Side-chain replacements in an antibody Fv modelled against SinR

The starting design was an antibody Fv that sat against helices and adjoining loops of SinR, a bacterial helix-turn-helix transcriptional regulator, mainly through its heavy chain. All structures and outcomes described here were computed predictions, and none was measured in an experiment.

Target sequence: MAKVNVKEYREKKNYTLRQLARISGVAKSTISKVENGRCSPSINTLEKIAIGLNVRITDLFESDYK

Starting design: VH: QVQLVESGPALVKPTQTLTLTCSFSGFSLSDEDLDVSWIRQPPGKALEWLALIFGDDDKSYSSSLKTRLTISKDTSKSQVVLTMTNMDPVDTATYYCARALFDEDEVVMGLDLWGRGTLVTVSS VL: QPVLTQPPSASGTPGQRVTISCSGSSSKFADYHVSWYQQVPGTAPKLLIYGNDKRASGVPDRFSGSKSATSASLAISGLQSEDEADYYCAAHKNGISLQWVFGGGTKLTVL

Computed backbone of the complex, before any changes:
Amino acid sequence: MAKVNVKEYREKKNYTLRQLARISGVAKSTISKVENGRCSPSINTLEKIAIGLNVRITDLFESDYK
Amino acid sequence: QVQLVESGPALVKPTQTLTLTCSFSGFSLSDEDLDVSWIRQPPGKALEWLALIFGDDDKSYSSSLKTRLTISKDTSKSQVVLTMTNMDPVDTATYYCARALFDEDEVVMGLDLWGRGTLVTVSS
Amino acid sequence: QPVLTQPPSASGTPGQRVTISCSGSSSKFADYHVSWYQQVPGTAPKLLIYGNDKRASGVPDRFSGSKSATSASLAISGLQSEDEADYYCAAHKNGISLQWVFGGGTKLTVL
């Protein structure tokens, strides 16, 4: 199962959940659930987060099948 | 009772720099979580957004006025300061500061608490 | 950044339902979040609606908002004489450089 690593990239930017929500337009509660493994984000959700963090979508998850 | 109070009123000459402060009264003087916007309204005309400063010190400016505006926060005085350079008679307006309130998810906001406004007149 | 177009005036009689439109000029208006403000002449604006359709605290439920990809609307049901005021839509879009724009305003007259 792919591992999502949004938290690592957010913390590297020194962004709070509040800042990332405001910048990405993704609900703070959704970002929190994604970071804690409580939901599997859609590709569109990961794209919004990637744009907000200025990274590639593929940076935000790890998988043997990339 | 929570209130925002703009400094002024002010009379400035063309080309001068305007400095306005927004002070908070009847509220906690910690403004680390406070998001503040400046809006102006020329006499008899529409509202025009100028700038916004977030509690984390991020800033946004009206794209048309960006080169003339600076917004900053003085946490020791619980004040937000707006500076606008190169004033012109068309900048004569009532200037408001307002608190931004975000929804629970921190994505959408409205300007929920407004000062009474301060008249700035730029002489011709 | 969109230009928000509102009718310059609107009118109604007490008890009627009135709507005030706010049209976005940009194809990206769908990405914006709309808020609505009431301004009684000589006073500061008051927040009515934010997030397209969420009422601010203390605002009666006869005020409601809606939004499509190209426009937004404020509806006032059960119109009252104290509703006579100027009404402004505003919009913001999420991003690193947040932009906030206001419409030109609508003067509502209660006949």

Residues are numbered sequentially along each chain, with the binder's marked heavy or light. Heavy D35, D56, D58 and E106 formed salt bridges across target R18, R22 and K28. Heavy F54 and F102 lay against target R22, heavy V107 covered target A21 and G25, and heavy D105 met target A27 to S29. Light N94 and G95 hydrogen-bonded to the target backbone. A script chose the replacements, always applying them to the best design so far.

The first candidate combined heavy V107L with light W100F. The valine, in CDR-H3, had rested on target A21 and G25, while the CDR-L3 tryptophan had no persistent contact. Under these replacements, binding to the target was predicted to be far better, and both were carried forward. Leucine covered the same residues, and heavy D56 moved its hydrogen bond from target Q19 to T16. The longer side chain may have better filled the space over small target residues, although neither replacement was tried alone.

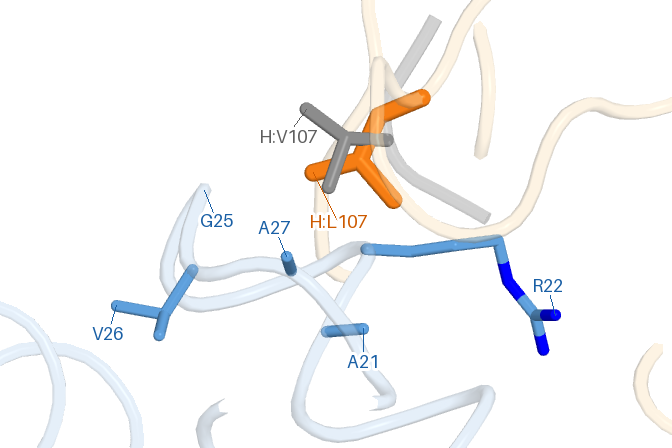
Heavy V107L, with the old side chain gray, the new one orange, and target A21, R22, G25, V26 and A27 blue. These views use one predicted model apiece and draw its polar contacts as dashes; the text counts only contacts that most of the models share.

Heavy F54N, in CDR-H2, came with light I96L, in CDR-L3, altering residues that lay against target R22 and I23, respectively. Under this pair, the interface was predicted to become much weaker. No reliable placement emerged. A small polar amide was probably a poor substitute for a ring alongside arginine.

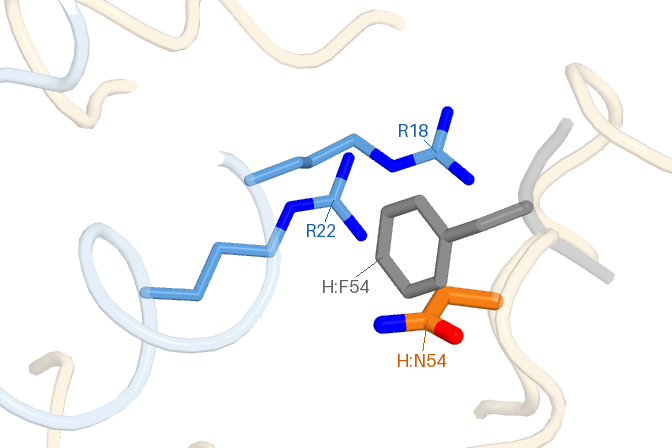
Heavy F54N beside target R18 and R22.

Heavy D58K reversed the charge of a CDR-H2 residue that touched target Q19 and formed a salt bridge with target R22. The sequence containing it was predicted to bind more loosely. Lysine only grazed that arginine, and heavy D56 lost its hydrogen bond to target T16. Exchanging attraction for repulsion was the likely cause.

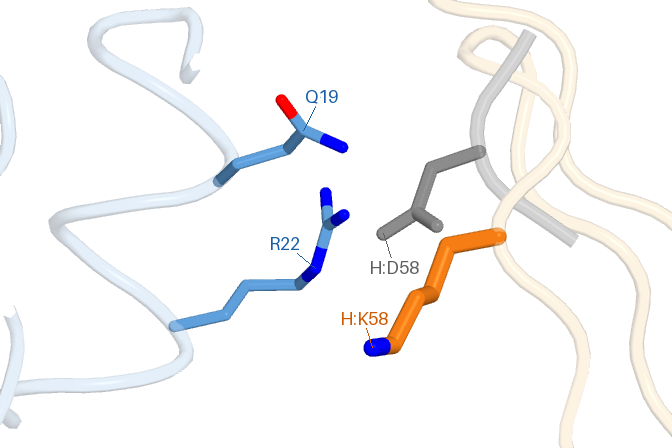
Heavy D58K with target Q19 and R22.

The next candidate joined heavy F54M to heavy D105T. The phenylalanine had contacted target R22, while the CDR-H3 aspartate had rested on target A27 and hydrogen-bonded to S29. Under these replacements, predicted binding was far worse. The Fv could not be positioned with confidence, perhaps reflecting loss of the ring, the carboxylate or both.

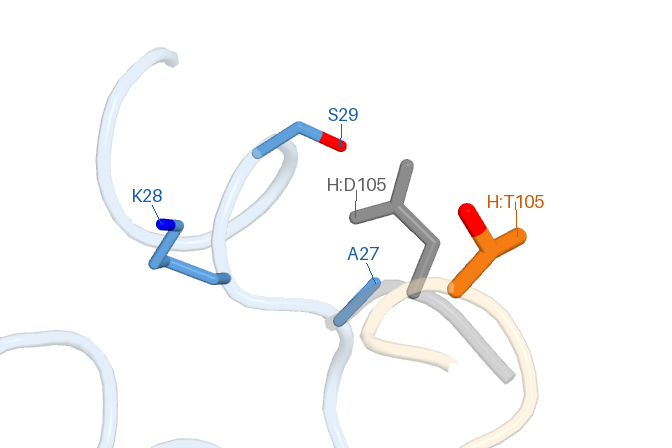
Heavy D105T with target A27, K28 and S29.

Heavy F102Y and heavy L107I altered the CDR-H3 ring beside target R22 and the leucine over target A21 and G25. With both present, the modelled interface became much weaker. Conservative as they were, they left no dependable structure. The added hydroxyl or isoleucine's branch near the backbone may have fitted poorly.

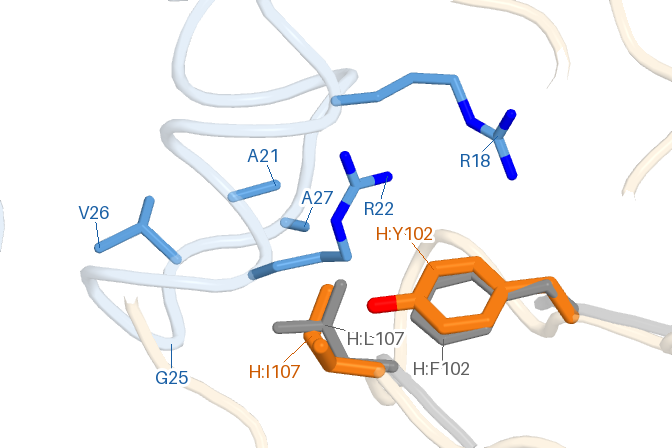
Heavy L107I and F102Y with target R18, A21, R22 and G25 to A27.

Heavy G55L replaced a CDR-H2 glycine that brushed target R18, and heavy D105S shortened the residue contacting target A27 and S29. The sequence containing them was expected to bind far more loosely. Its position was uncertain. Leucine could have strained the loop, and serine could have lacked the reach and charge of aspartate.

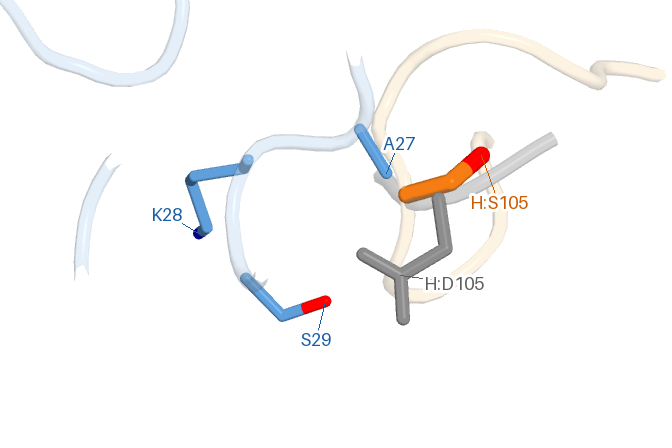
Heavy D105S beside target A27, K28 and S29.

Light I96W enlarged the side chain resting on target I23. Under this replacement, predicted binding was essentially unaffected, and isoleucine was retained. Tryptophan kept the contact and also reached target G52, so extra contact here apparently offered little net benefit.

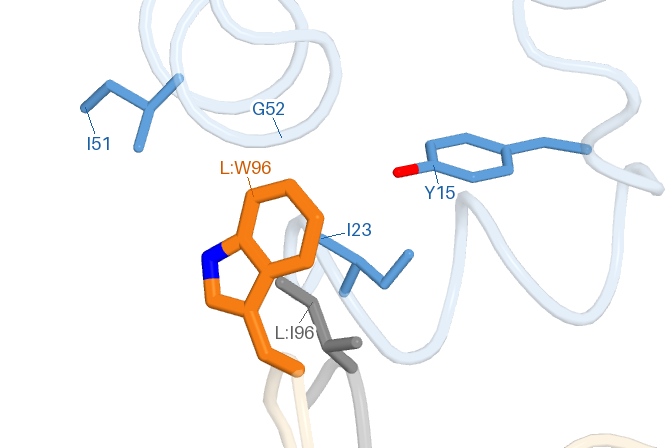
Light I96W with target Y15, I23, I51 and G52.

Heavy D56E was then paired with light I96L. The CDR-H2 aspartate had hydrogen-bonded to target T16 and formed a salt bridge with target R22, and the isoleucine had touched target I23. Under this pair, the interface was predicted to become stronger, and both were carried forward. Glutamate kept the old interactions, lay against target R18 and Q19, and added a salt bridge to R18, while leucine stayed on target I23. The longer acid plausibly helped by spanning the arginines, though its contribution was not isolated.

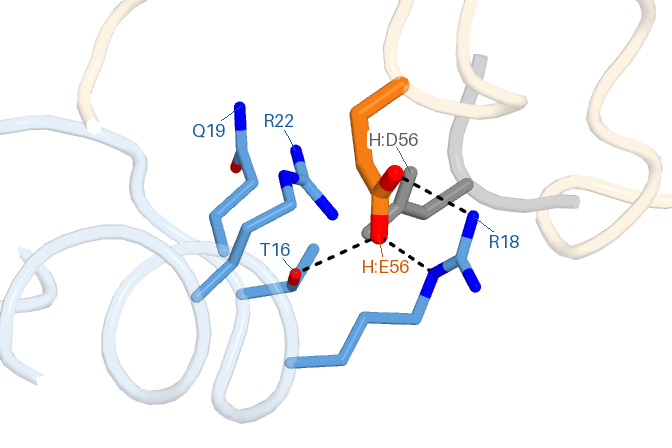
Heavy D56E among target T16, R18, Q19 and R22.

Heavy D58A and heavy L107N changed the acid bonded to target Q19 and R22 and the leucine covering target A21 and G25. The sequence containing them was predicted to bind far more loosely. No trustworthy arrangement was found. Removing a charge partner and placing an amide over a nonpolar patch could each have contributed.

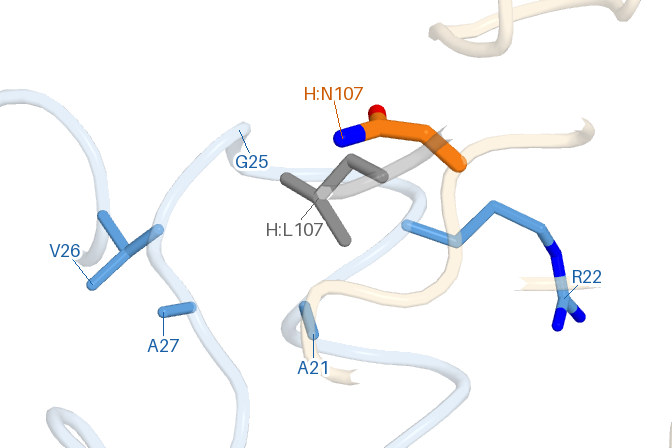
Heavy L107N, laid onto the earlier design's pose, with target A21, R22 and G25 to A27.

Heavy D105L replaced an aspartate that now touched target A27 and hydrogen-bonded to the target backbone at K28 and S29, as well as the S29 side chain. Under this single replacement, computed binding was far worse. The complex was left poorly defined. Leucine's side chain cannot accept hydrogen bonds, which suggested, in keeping with the threonine and serine candidates, that the carboxylate anchored this loop.

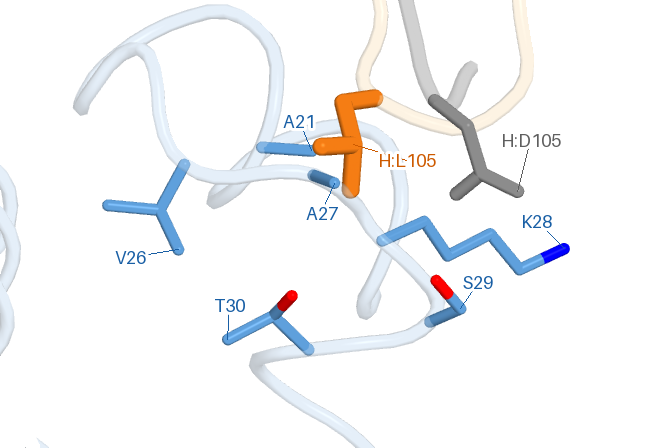
Heavy D105L, laid onto the earlier design's pose, with target A21 and V26 to T30.

Heavy F54W enlarged the ring lying against target R22. Under this replacement, the interface was predicted to become stronger, and the candidate became the best design so far. Tryptophan met the same arginine, although heavy E104 lost a salt bridge to target R18. A broader aromatic face probably suited the flat, positively charged end of arginine, consistent with the poor showing of the pairs carrying asparagine or methionine here.

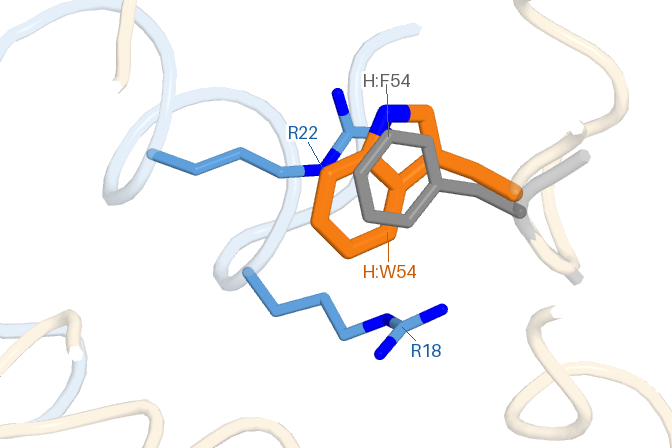
Heavy F54W beside target R18 and R22.

Heavy S60T, in CDR-H2, and light Q99R, in CDR-L3, changed residues without lasting target contact. The sequence containing them was predicted to bind more loosely. Neither new residue engaged the target, and heavy E104 regained its salt bridge to target R18, so the contacts did not explain the decline.

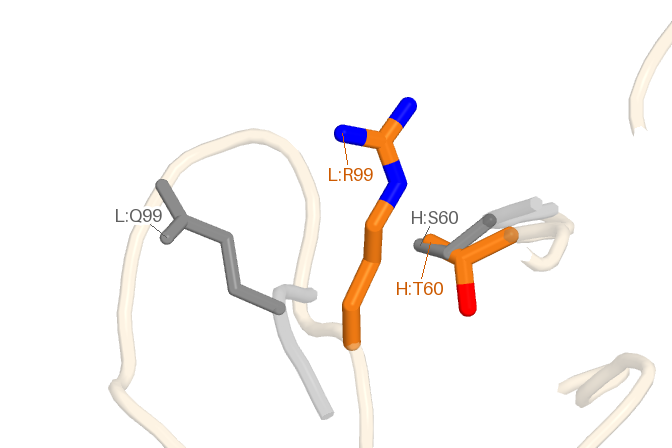
Heavy S60T and light Q99R, with no target residue near enough to draw.

Heavy D33G removed a CDR-H1 acid paired with target R18, while light L96I reverted a leucine that only skimmed target Y15 and I23. Under these replacements, predicted binding was about the same, and neither was kept. Glycine scarcely reached the arginine, whereas isoleucine settled against target I23. Either that salt bridge was dispensable or the added packing offset its loss.

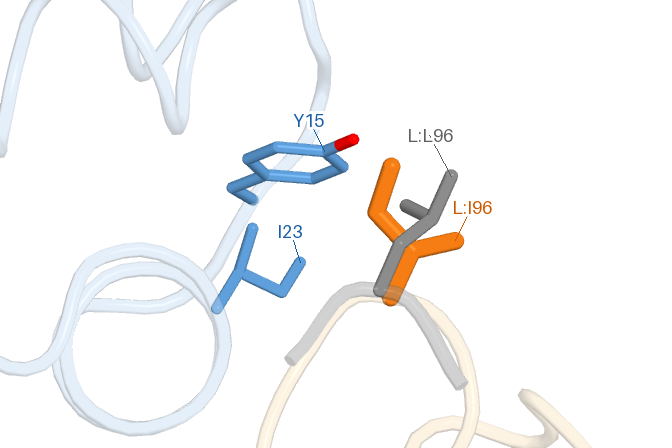
Light L96I with target Y15 and I23.

Heavy W54F restored the smaller ring at target R22, alongside light K28S at a CDR-L1 position with no regular target contact. Under this pair, the modelled interface became weaker. Phenylalanine still met the arginine, and serine made no stable contact. This agreed with the earlier preference for tryptophan, although the light replacement may have contributed.

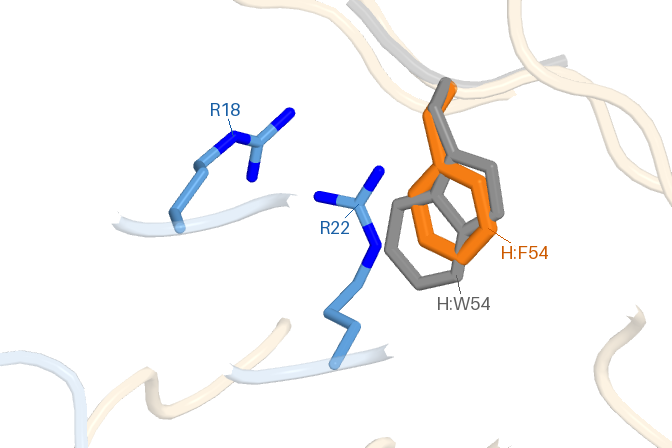
Heavy W54F with target R18 and R22.

Heavy W54F was also combined with light H92T. The tryptophan had lain on target R22, while the CDR-L3 histidine had no sustained contact. The sequence containing both was predicted to bind far more loosely. The ring contact persisted and threonine did not engage the target, but heavy D33 lost its salt bridge to target R18 and light G95 its backbone hydrogen bond to target R22. The histidine may have helped shape the binding loops.

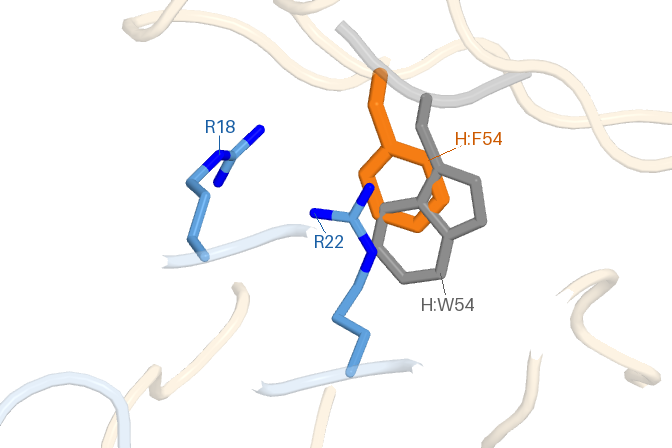
Heavy W54F beside target R18 and R22.

Heavy L111F, in CDR-H3, and light K54N, in CDR-L2, altered positions that did not consistently touch the target. Under these replacements, binding was predicted to be far worse. The new residues likewise made no lasting contact, and heavy D33 lost its salt bridge to target R18. That loss hardly explained so large a decline, since the candidate with heavy D33G had held level.

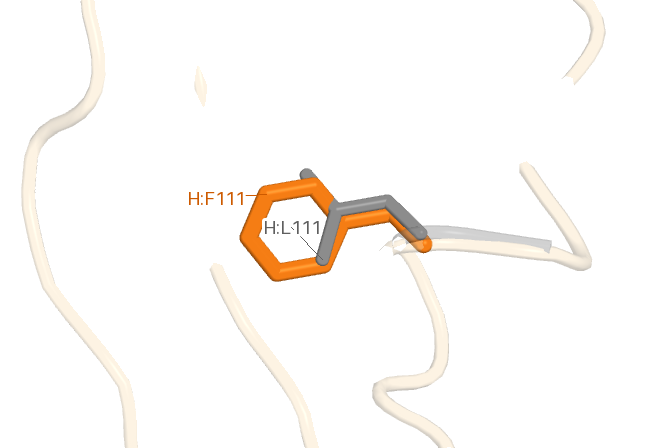
Heavy L111F, with the old binder laid onto the new pose and no target residue near enough to draw.

Heavy D35G and light L96Y replaced a CDR-H1 acid paired with target R18 and the leucine grazing target Y15 and I23. Under this pair, the interface was expected to become much weaker. No credible placement remained. Because bulky tryptophan had earlier been tolerated at light 96, loss of the aspartate seemed the likelier cause, though it was not tested separately.

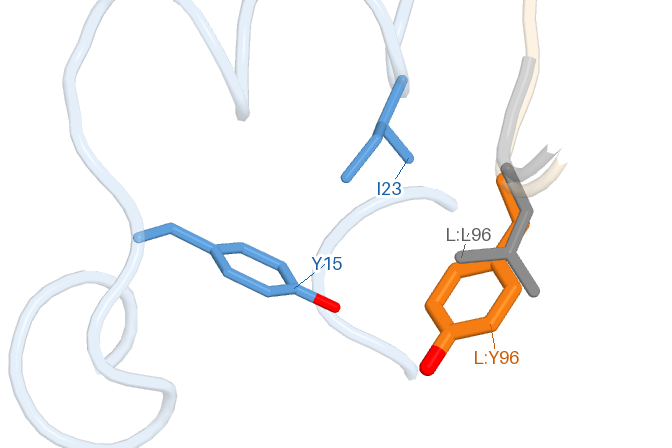
Light L96Y with target Y15 and I23.

The best design overall was the candidate that introduced heavy F54W, which also carried heavy D56E and V107L and light I96L and W100F. It was predicted to bind far better than the starting design, with a confidently modelled interface.

Final design: VH: QVQLVESGPALVKPTQTLTLTCSFSGFSLSDEDLDVSWIRQPPGKALEWLALIWGEDDKSYSSSLKTRLTISKDTSKSQVVLTMTNMDPVDTATYYCARALFDEDELVMGLDLWGRGTLVTVSS VL: QPVLTQPPSASGTPGQRVTISCSGSSSKFADYHVSWYQQVPGTAPKLLIYGNDKRASGVPDRFSGSKSATSASLAISGLQSEDEADYYCAAHKNGLSLQFVFGGGTKLTVL

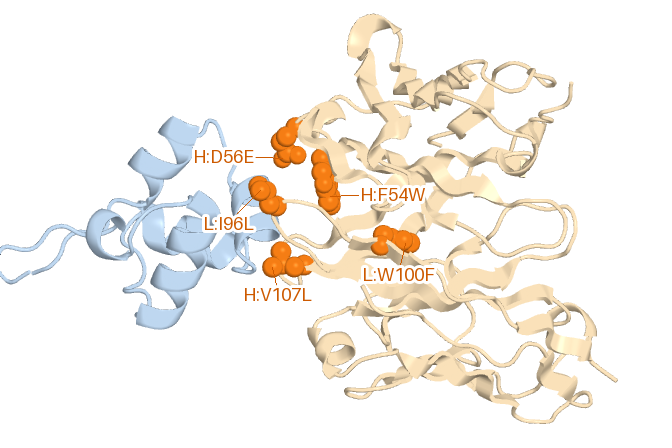
The whole final complex, with the target pale blue, the binder pale orange and side chains that differ from the start as orange spheres.

The predictions favored a binder that met the basic face of SinR with well-placed acids: heavy D35 at target R18, heavy D58 at target Q19 and R22, a glutamate at heavy 56 spanning those arginines, and heavy E104 at target K28. They also favored aspartate at heavy 105 for hydrogen bonding around target K28 and S29. Target R22 was best served by aromatic rings, with tryptophan at heavy 54 and phenylalanine retained at heavy 102, and the patch at target A21, G25 and V26 by leucine at heavy 107. The evidence was clearest at heavy 54, 58 and 105, where replacements were made singly, while light 96 appeared to accept several hydrophobic side chains.

The predictions argued against positive charge at heavy 58 and loss of the carboxylate at heavy 105 and, less directly, against nonaromatic residues at heavy 54, a polar residue at heavy 107 or removal of heavy D35. They also favored caution with loop residues outside the contact surface, where even modest replacements could accompany a large predicted loss.